# Nanobody variants against the self-protective colicin-like immunity protein

Target sequence: MSTITNGKLEDYAFLSNLYIDESYPKPLVCRAKAILDRLCLQLETNPPADLQEFYKRTHAATLEFNDLEEDFEEQGCEIDSTARENILSDLLTIAKAYGYPNADPEELISPREW

Starting nanobody (each chain numbered sequentially, with no antibody scheme): QVQLVETGGGLVQPGGSLRLSCTASGFTISNFSMNWVRQAPGKGLEWLSGIIGPVGFAYYADSVKGRFTISRDNAKNTLYLQMNSLQPDDTAVYFCAKGGIRLRSLGRHPKDKIYWGQGTQVTVSS

Predicted structure:
């Protein structure tokens, strides 16, 4: 979080439910958190013009989660319902923080394969 | 094992109010998206409202926005639906559902697994 400047995310811990659950390998959780960090940095550096552009950014992040899911499976775990809910909750928090409080939860992650 | 038990249905006059409860067991309600869905006589399922898991944001179908309020009591592991200004076309069986990030699609994504309660009847008539 050292490069994210949005004050609404001050002290917000991404993927907190995954970090406290030993069934998720910490290196994979750290990589998942980095996806969300990069999304926030991109939103700050190159703000979307409207909601549809915002969705394009969350869709790109969702595709990164699709790729990461293969690594979870290699280590005997998965992006399961617990992880899915945490990712979605964090994406909704990001949406609110960057001016899209009415973003559709289904649309945020529509290209997911998890 | 996941179980959902709805209570609080019954007969009410037009303009009246009811509060439905859904007590969950086998999982922690605050970690998962929870939904209210209804089925009127001779009709399909209609999604009404949902709360997204840990974040707790609530969403509503246009047909009930302003009249219905979804909430949860995490200490009691219970989901609620406060229904106000009820009209005869609100008559339906009301279901509590666990899961489904797809608020309107009711679990059409291959990875979404929806667990259903048995439902509670709400009848609005004079």
């Amino acid at each position: 979080m050292s490069t994210i400047t949005n004050g609404k995310l001050e002290d917000y811990a991404f993927l907190s439910n995954l970090y406290i659950d030993e069934s998720y390998p910490k290196p994979l959780v750290c990589r998942a958190k980095a996806i969300l960090d990069r999304l926030c940095l991109q939103l700050e550096t190159n703000p979307p013009a409207d909601l549809q552009e915002f969705y394009k950014r969350t869709h790109a992040a969702t595709l990164e989660f699709n790729d990461l899911e293969e690594d979870f499976e290699e280590q005997g775990c998965e992006i399961d319902s617990t992880a899915r809910e945490n990712i979605l909750s964090d994406l909704l928090t990001i949406a609110k923080a960057y001016g899209y409080p009415n973003a559709d939860p289904e649309e945020l992650i529509s290209p997911r394969e998890w | 094992q996941v179980q959902l038990v709805e209570t609080g249905g019954g007969l009410v006059q037009p303009g009246g109010s009811l509060r439905l409860s859904c007590t969950a067991s086998g999982f922690t309600i605050s970690n998962f998206s929870m939904n209210w869905v209804r089925q009127a006589p001779g009709k399909g399922l209609e999604w009404l409202s949902g709360i997204i898991g840990p974040v707790g944001f609530a969403y509503y179908a246009d047909s009930v926005k302003g009249r219905f309020t979804i909430s949860r009591d995490n200490a009691k592991n219970t989901l609620y639906l406060q229904m106000n200004s009820l009209q005869p076309d609100d008559t339906a069986v009301y279901f509590c559902a666990k899961g489904g990030i797809r608020l309107r699609s009711l679990g059409r994504h291959p990875k979404d697994k929806i667990y259903w309660g048995q439902g509670t009847q709400v009848t609005v008539s004079s």

All structures and binding outcomes here are computed predictions, not measurements.

## The CDR2 and CDR3 contacts

Q: Is the P54L variant predicted to bind more strongly or more weakly than the starting nanobody?

A: More weakly. In the binder's CDR2, Pro54 rests against target Glu85 and Ser89. Leucine trades Glu85 for Asn86, and neighboring binder Val55 loses its backbone hydrogen bond to Ser89. New CDR3 backbone bonds to target Glu106 apparently do not compensate. The start remains the template, the best design so far.

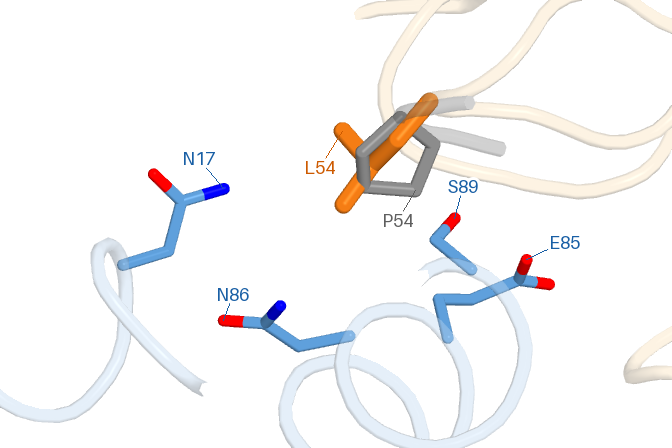
P54L near target Glu85, Asn86 and Ser89, with the old side chain gray, the new one orange and target residues blue. Here and below, any dashes link polar atoms that lie close in one sampled model; the text counts only contacts that most of the models share.

Q: Is the K111S variant worth synthesizing for tighter binding?

A: No, it is predicted to bind worse. In CDR3, the long chain of Lys111 lies against target Trp114, whereas serine only grazes target Ser81. The binder shifts, separating its His109 from target Arg112 and its Ile101 from target Ile109.

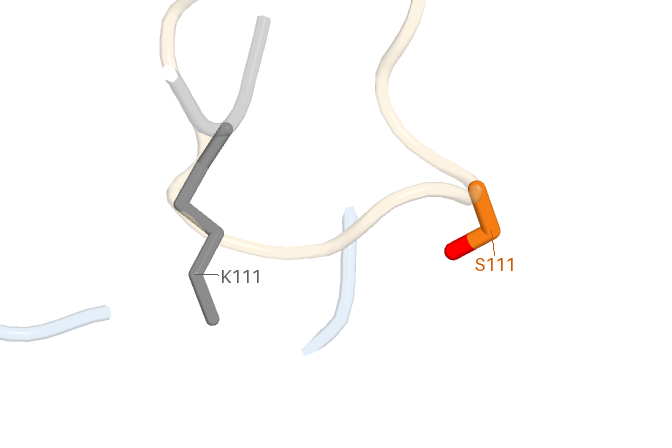
K111S, with the old binder laid onto the new pose.

Q: Would V55T strengthen the binder's grip?

A: No, it weakens the predicted grip. Threonine resembles valine in shape and still touches target Ser89, but the backbone hydrogen bond to that serine disappears. Binder Phe32 replaces Pro54 against target Glu85, suggesting that CDR2 sits differently.

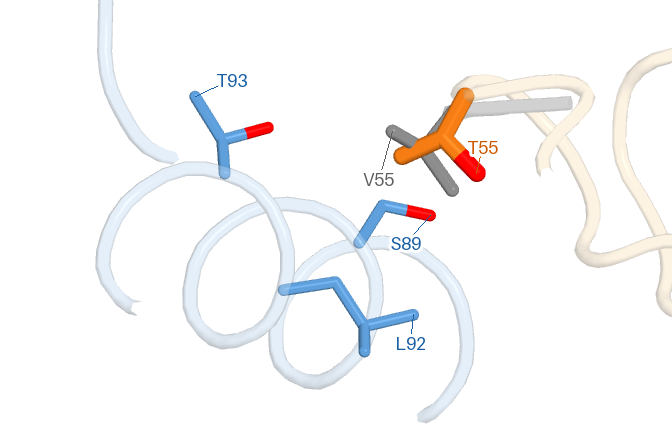
V55T near target Ser89, Leu92 and Thr93.

Q: How would you describe the combined impact of I101L, H109E and K111D?

A: Strongly negative, by prediction. In the template, these CDR3 residues meet the target at Leu88 and Ile109, at Arg112, and at Trp114, respectively. The variant cannot be placed reliably. Two new carboxylates may suit this surface poorly, but no single substitution can be blamed.

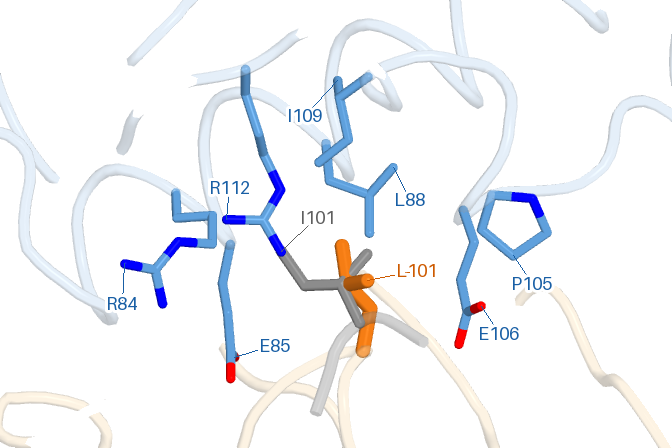
I101L near target Leu88, Pro105 and Ile109.

Q: Which better describes the I52M variant, a stronger binder than the template or a weaker one?

A: A far weaker one, as modeled. Binder Ile52 sits in a hydrophobic patch of target Leu88, Leu92 and Pro105. Methionine is also nonpolar, yet no dependable complex emerges, so isoleucine's compact, branched shape may matter.

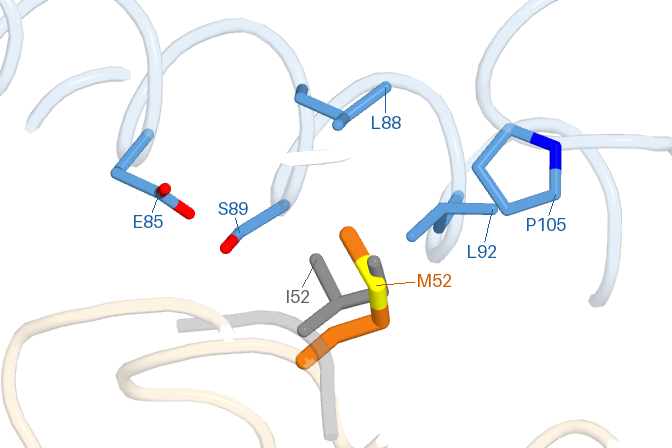
I52M near target Leu88, Leu92 and Pro105.

Q: If the goal is tighter binding, is H109S worth making?

A: No, it is expected to bind much worse. Binder His109 leans on target Arg112 and hydrogen-bonds to its backbone. Serine is probably too short to do both, though the variant's placement is too uncertain to confirm this.

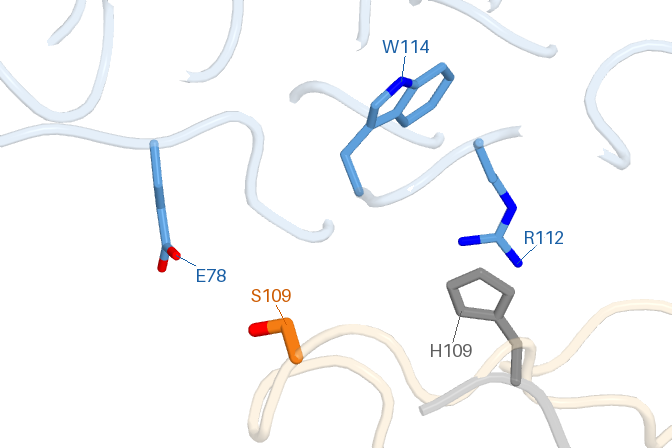
H109S laid onto the template's pose, near target Glu78, Arg112 and Trp114.

Q: Would P54S tighten the hold on the target?

A: No, the predicted hold is far weaker. No trustworthy arrangement shows what replaces proline's contacts with target Glu85 and Ser89. Since both leucine and serine fare worse, proline's ring may be holding CDR2 in shape.

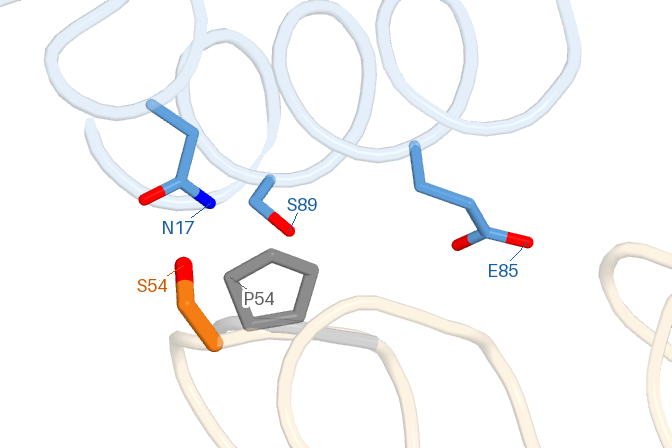
P54S near target Asn17, Glu85 and Ser89.

Q: What impact do P54N, S105R and D112E have together?

A: A large negative one in the prediction. Besides removing the proline, they alter binder Ser105, which hydrogen-bonds to target Glu106, and binder Asp112, which forms a salt bridge with target Arg112. No reliable complex results, and the three effects cannot be separated.

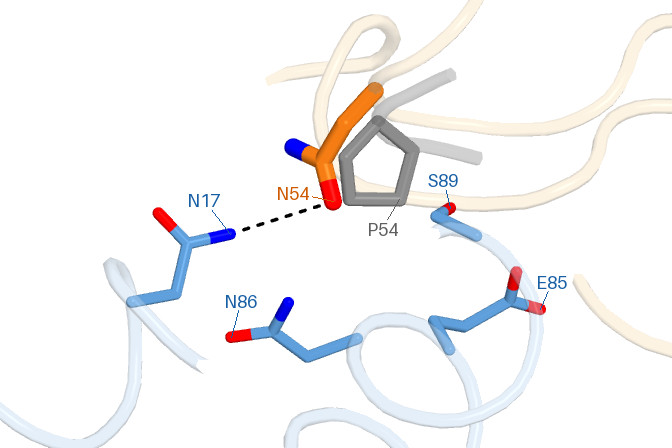
P54N near target Glu85, Asn86 and Ser89.

## Around target Leu92 and Pro105

Q: Is the Y59L variant a stronger or a weaker binder than the template?

A: A weaker one, as computed. Like Tyr59, leucine touches target Pro105, but binder Ile52 loses that proline and binder Ile101 loses target Ile109. Binder Lys111 gains salt bridges to target Glu69 and Glu78, which seem not to repay the lost hydrophobic contact.

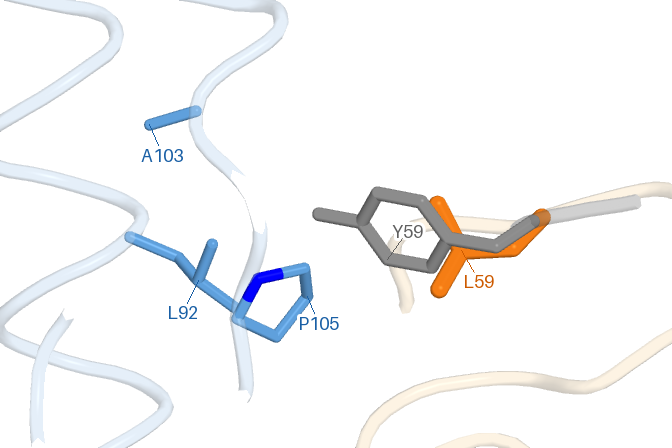
Y59L near target Leu92, Ala103 and Pro105.

Q: Does F57T merit synthesis as a route to tighter binding?

A: No, its predicted binding is worse. The ring of binder Phe57 covers target Leu92, while threonine makes no lasting contact, probably because it is too small to reach.

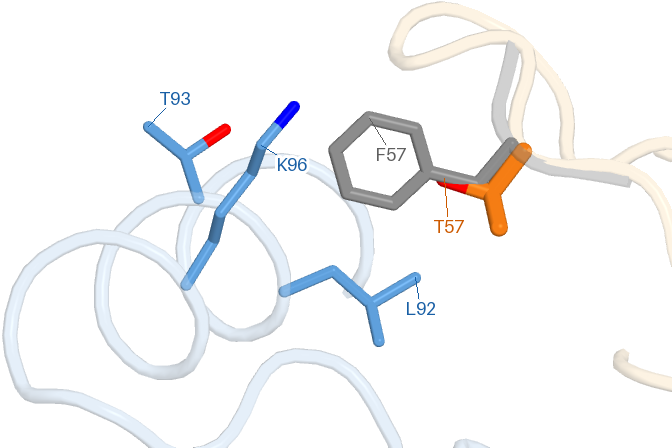
F57T near target Leu92, Thr93 and Lys96.

Q: Would L103I improve the grip?

A: No, predicted binding stays roughly where it was, and the template is kept. Either side chain only brushes target Glu106, so moving a branch at this CDR3 position appears to matter little.

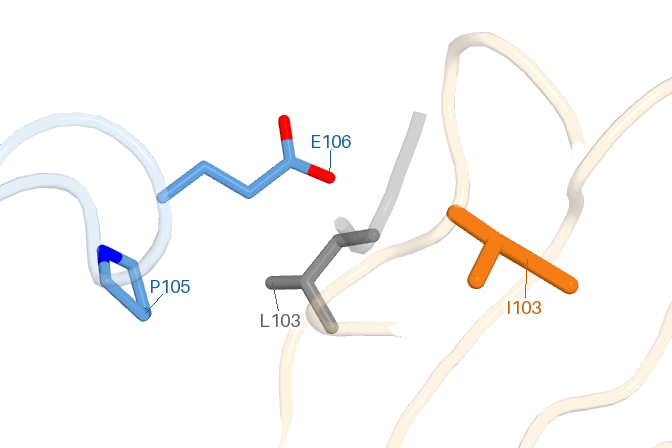
L103I near target Pro105 and Glu106.

Q: How do I52F, V55K and I101K together affect binding?

A: Very negatively, the modeling suggests. Both binder isoleucines contact target Leu88 in the template, and Val55 meets target Ser89. The variant finds no convincing position. A bulky ring or a charge could disrupt the hydrophobic patch, but neither is tested alone.

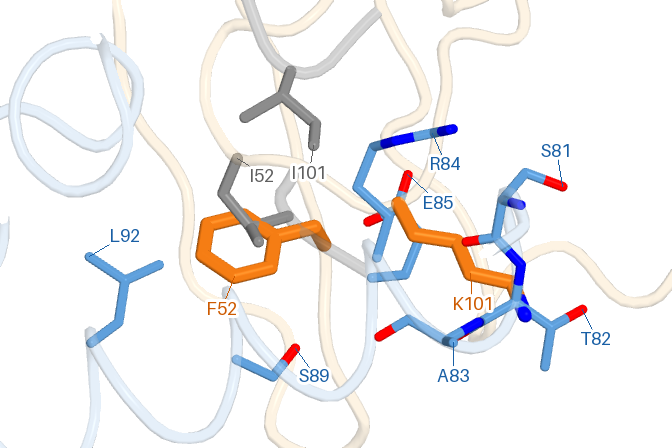
I101K and I52F laid onto the template's pose, near target Arg84, Glu85, Ser89 and Leu92.

Q: Do N31F, V55T and Y59K make a stronger binder or a weaker one?

A: A much weaker one, by prediction. In the template, CDR1 residue Asn31 skims target Asn17 and Glu85, Val55 meets target Ser89, and Tyr59 meets target Pro105. The new contacts are uncertain. V55T is unfavorable alone, and the larger drop suggests an added cost from the other two, singly or together.

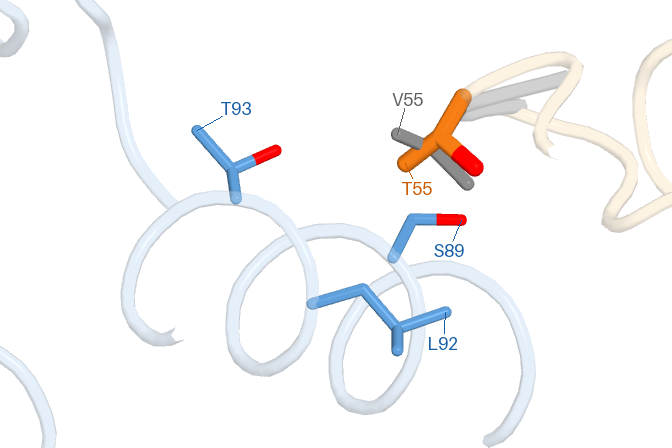
V55T laid onto the template's pose, near target Ser89, Leu92 and Thr93.

## Around target Ser89, Thr93 and Glu106

Q: Is the V55E variant worth synthesizing for tighter binding?

A: Yes, likely so, as it is predicted to bind better. Glutamate gives up valine's contacts with target Ser89 and only grazes Thr93. Binder Pro54 leaves target Glu85 and Ser89, while binder Phe32 gains Glu85. These contacts do not readily explain the gain. This variant becomes the template.

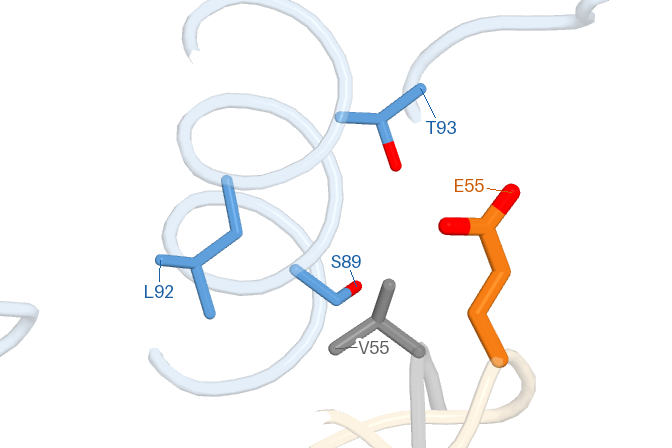
V55E near target Ser89, Leu92 and Thr93.

Q: Would E55G, A58T and R102Y together strengthen the grip?

A: Yes, they strengthen predicted binding, and all three carry forward. Gly55 regains the backbone hydrogen bond to target Ser89, and binder Pro54 returns to target Glu85. Tyr102 lies against target Glu106, replacing arginine's salt bridge with target Asp104. Binder position 58 has no stable contact before or after. The credit belongs to the set.

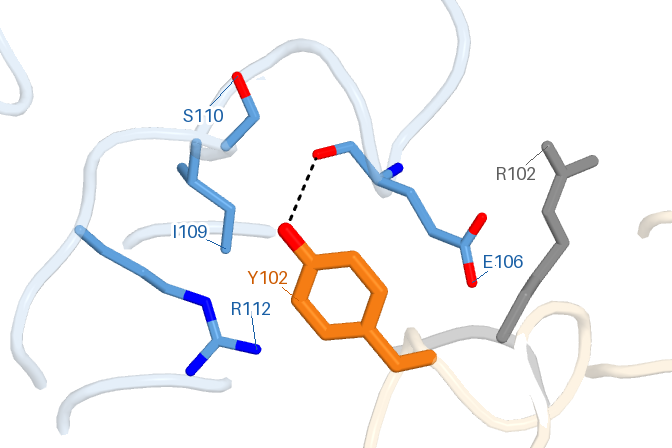
R102Y near target Glu106, Ile109 and Arg112, with the old binder laid onto the new pose.

Q: How would you describe the impact of G55E on this template?

A: Positive, by prediction, making this variant the template. Glu55 exchanges glycine's backbone bond to target Ser89 for a hydrogen bond to target Thr93. Binder Phe57 gains target Lys96, binder Ile101 gains target Pro105, and the backbone of binder Lys111 bonds to target Arg84. Binder Pro54 and Tyr102 lose their contacts with target Glu85 and Glu106, respectively.

Glutamate now helps in two backgrounds, perhaps because it reaches toward Thr93. The previous gain therefore probably comes from A58T, R102Y or both.

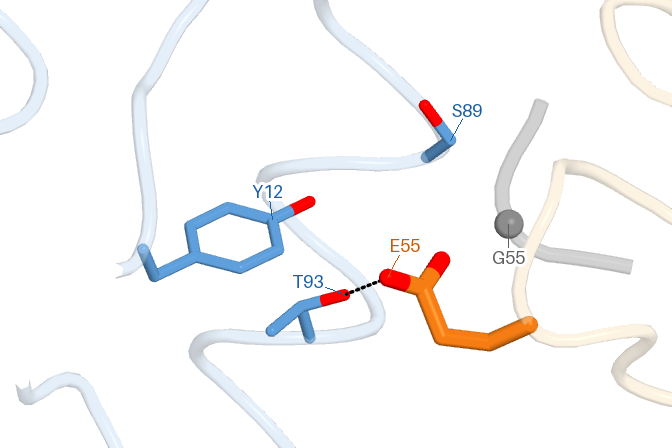
G55E near target Tyr12, Ser89 and Thr93.

Q: Which better describes the G53Q variant, stronger than the template or weaker?

A: Far weaker, as modeled. Binder Gly53 hardly meets target Ser89, whereas glutamine makes a backbone hydrogen bond to it. Despite this and other new contacts, binder Asn31, Phe32 and Glu55 lose target Asn17, Thr82 and Thr93, respectively. The loop may need glycine's small size or backbone freedom.

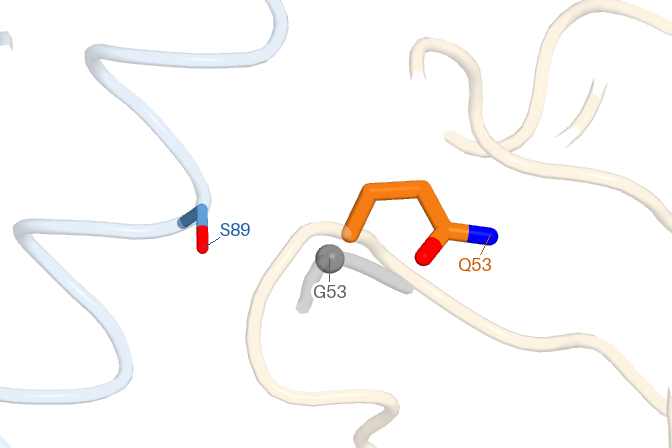
G53Q beside target Ser89.

## Around target Leu88 and Arg112

Q: Is I101L alone worth making for tighter binding?

A: Probably not, since predicted binding looks unchanged, and the template stays. Leucine keeps target Leu88 and Ile109 but drops Pro105 and Glu106. Binder Tyr102 picks up Glu106, while binder Lys111 loses its bond to target Arg84. This tolerance hints that H109E and K111D drive the earlier three-substitution loss, although the template differs.

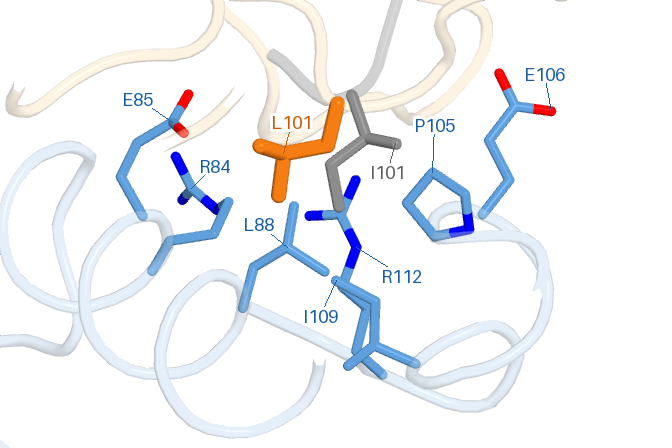
I101L near target Leu88, Pro105, Glu106 and Ile109.

Q: Would I52V, F57S and H109D give a firmer grip?

A: No, the predicted grip is much weaker. Val52 keeps target Leu88 and Leu92 but loses Pro105, and Ser57 lets go of target Leu92 and Lys96. Asp109 forms a salt bridge with target Arg112 in place of histidine's packing and hydrogen bond. Binder Phe32 and Glu55 also lose contacts, while Lys111 gains target Glu113. Reduced packing plausibly outweighs the gains, though each substitution's share is unknown.

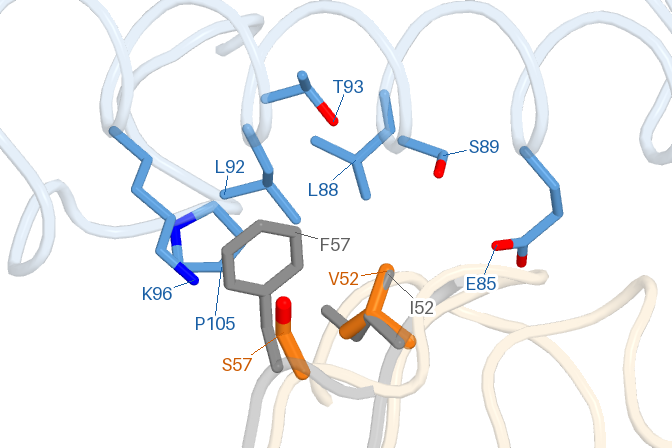
I52V and F57S near target Leu88, Leu92, Lys96 and Pro105.

## The whole interface

The best design carries V55E, A58T and R102Y and is predicted to bind far better than the start, in a confidently modeled complex.

Its sequence: QVQLVETGGGLVQPGGSLRLSCTASGFTISNFSMNWVRQAPGKGLEWLSGIIGPEGFTYYADSVKGRFTISRDNAKNTLYLQMNSLQPDDTAVYFCAKGGIYLRSLGRHPKDKIYWGQGTQVTVSS

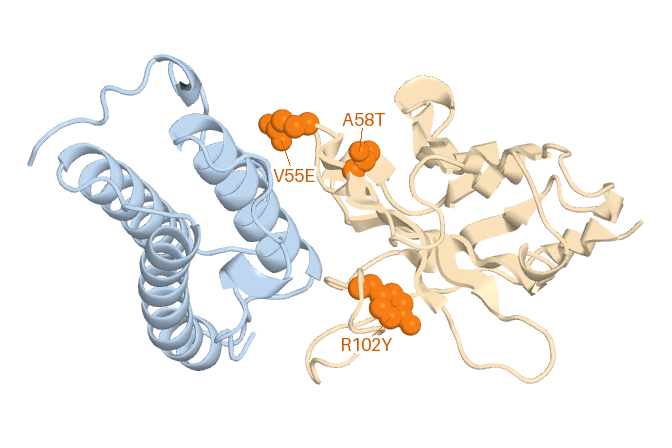
The whole complex, with the target pale blue, the binder pale orange, and the V55E, A58T and R102Y side chains as orange spheres.

The predictions favor well-fitted hydrophobic side chains over target Leu88, Leu92, Pro105 and Ile109. On the binder, that means isoleucine at 52, aromatic rings at 57 and 59, and isoleucine or leucine at 101. In CDR2 they also favor Gly53 and Pro54, probably for loop shape, and glutamate at 55, facing target Thr93. Binder Thr58 and Tyr102 are supported only as a pair.

Polar contacts surround this patch. In CDR1, Asn31 and Ser33 hydrogen-bond to target Asn17 and Glu85, with binder Phe32 packed alongside. In CDR3, Arg104 and Ser105 engage the target's acidic Asp104 and Glu106, while binder His109, Lys111 and Asp112 hold target Arg84, Arg112 and Trp114.

The predictions disfavor shrinking binder residues 57, 109 or 111, replacing Gly53 or Pro54, and placing methionine at 52 or threonine at 55. Variants that gain salt bridges while losing hydrophobic packing are also predicted to bind worse.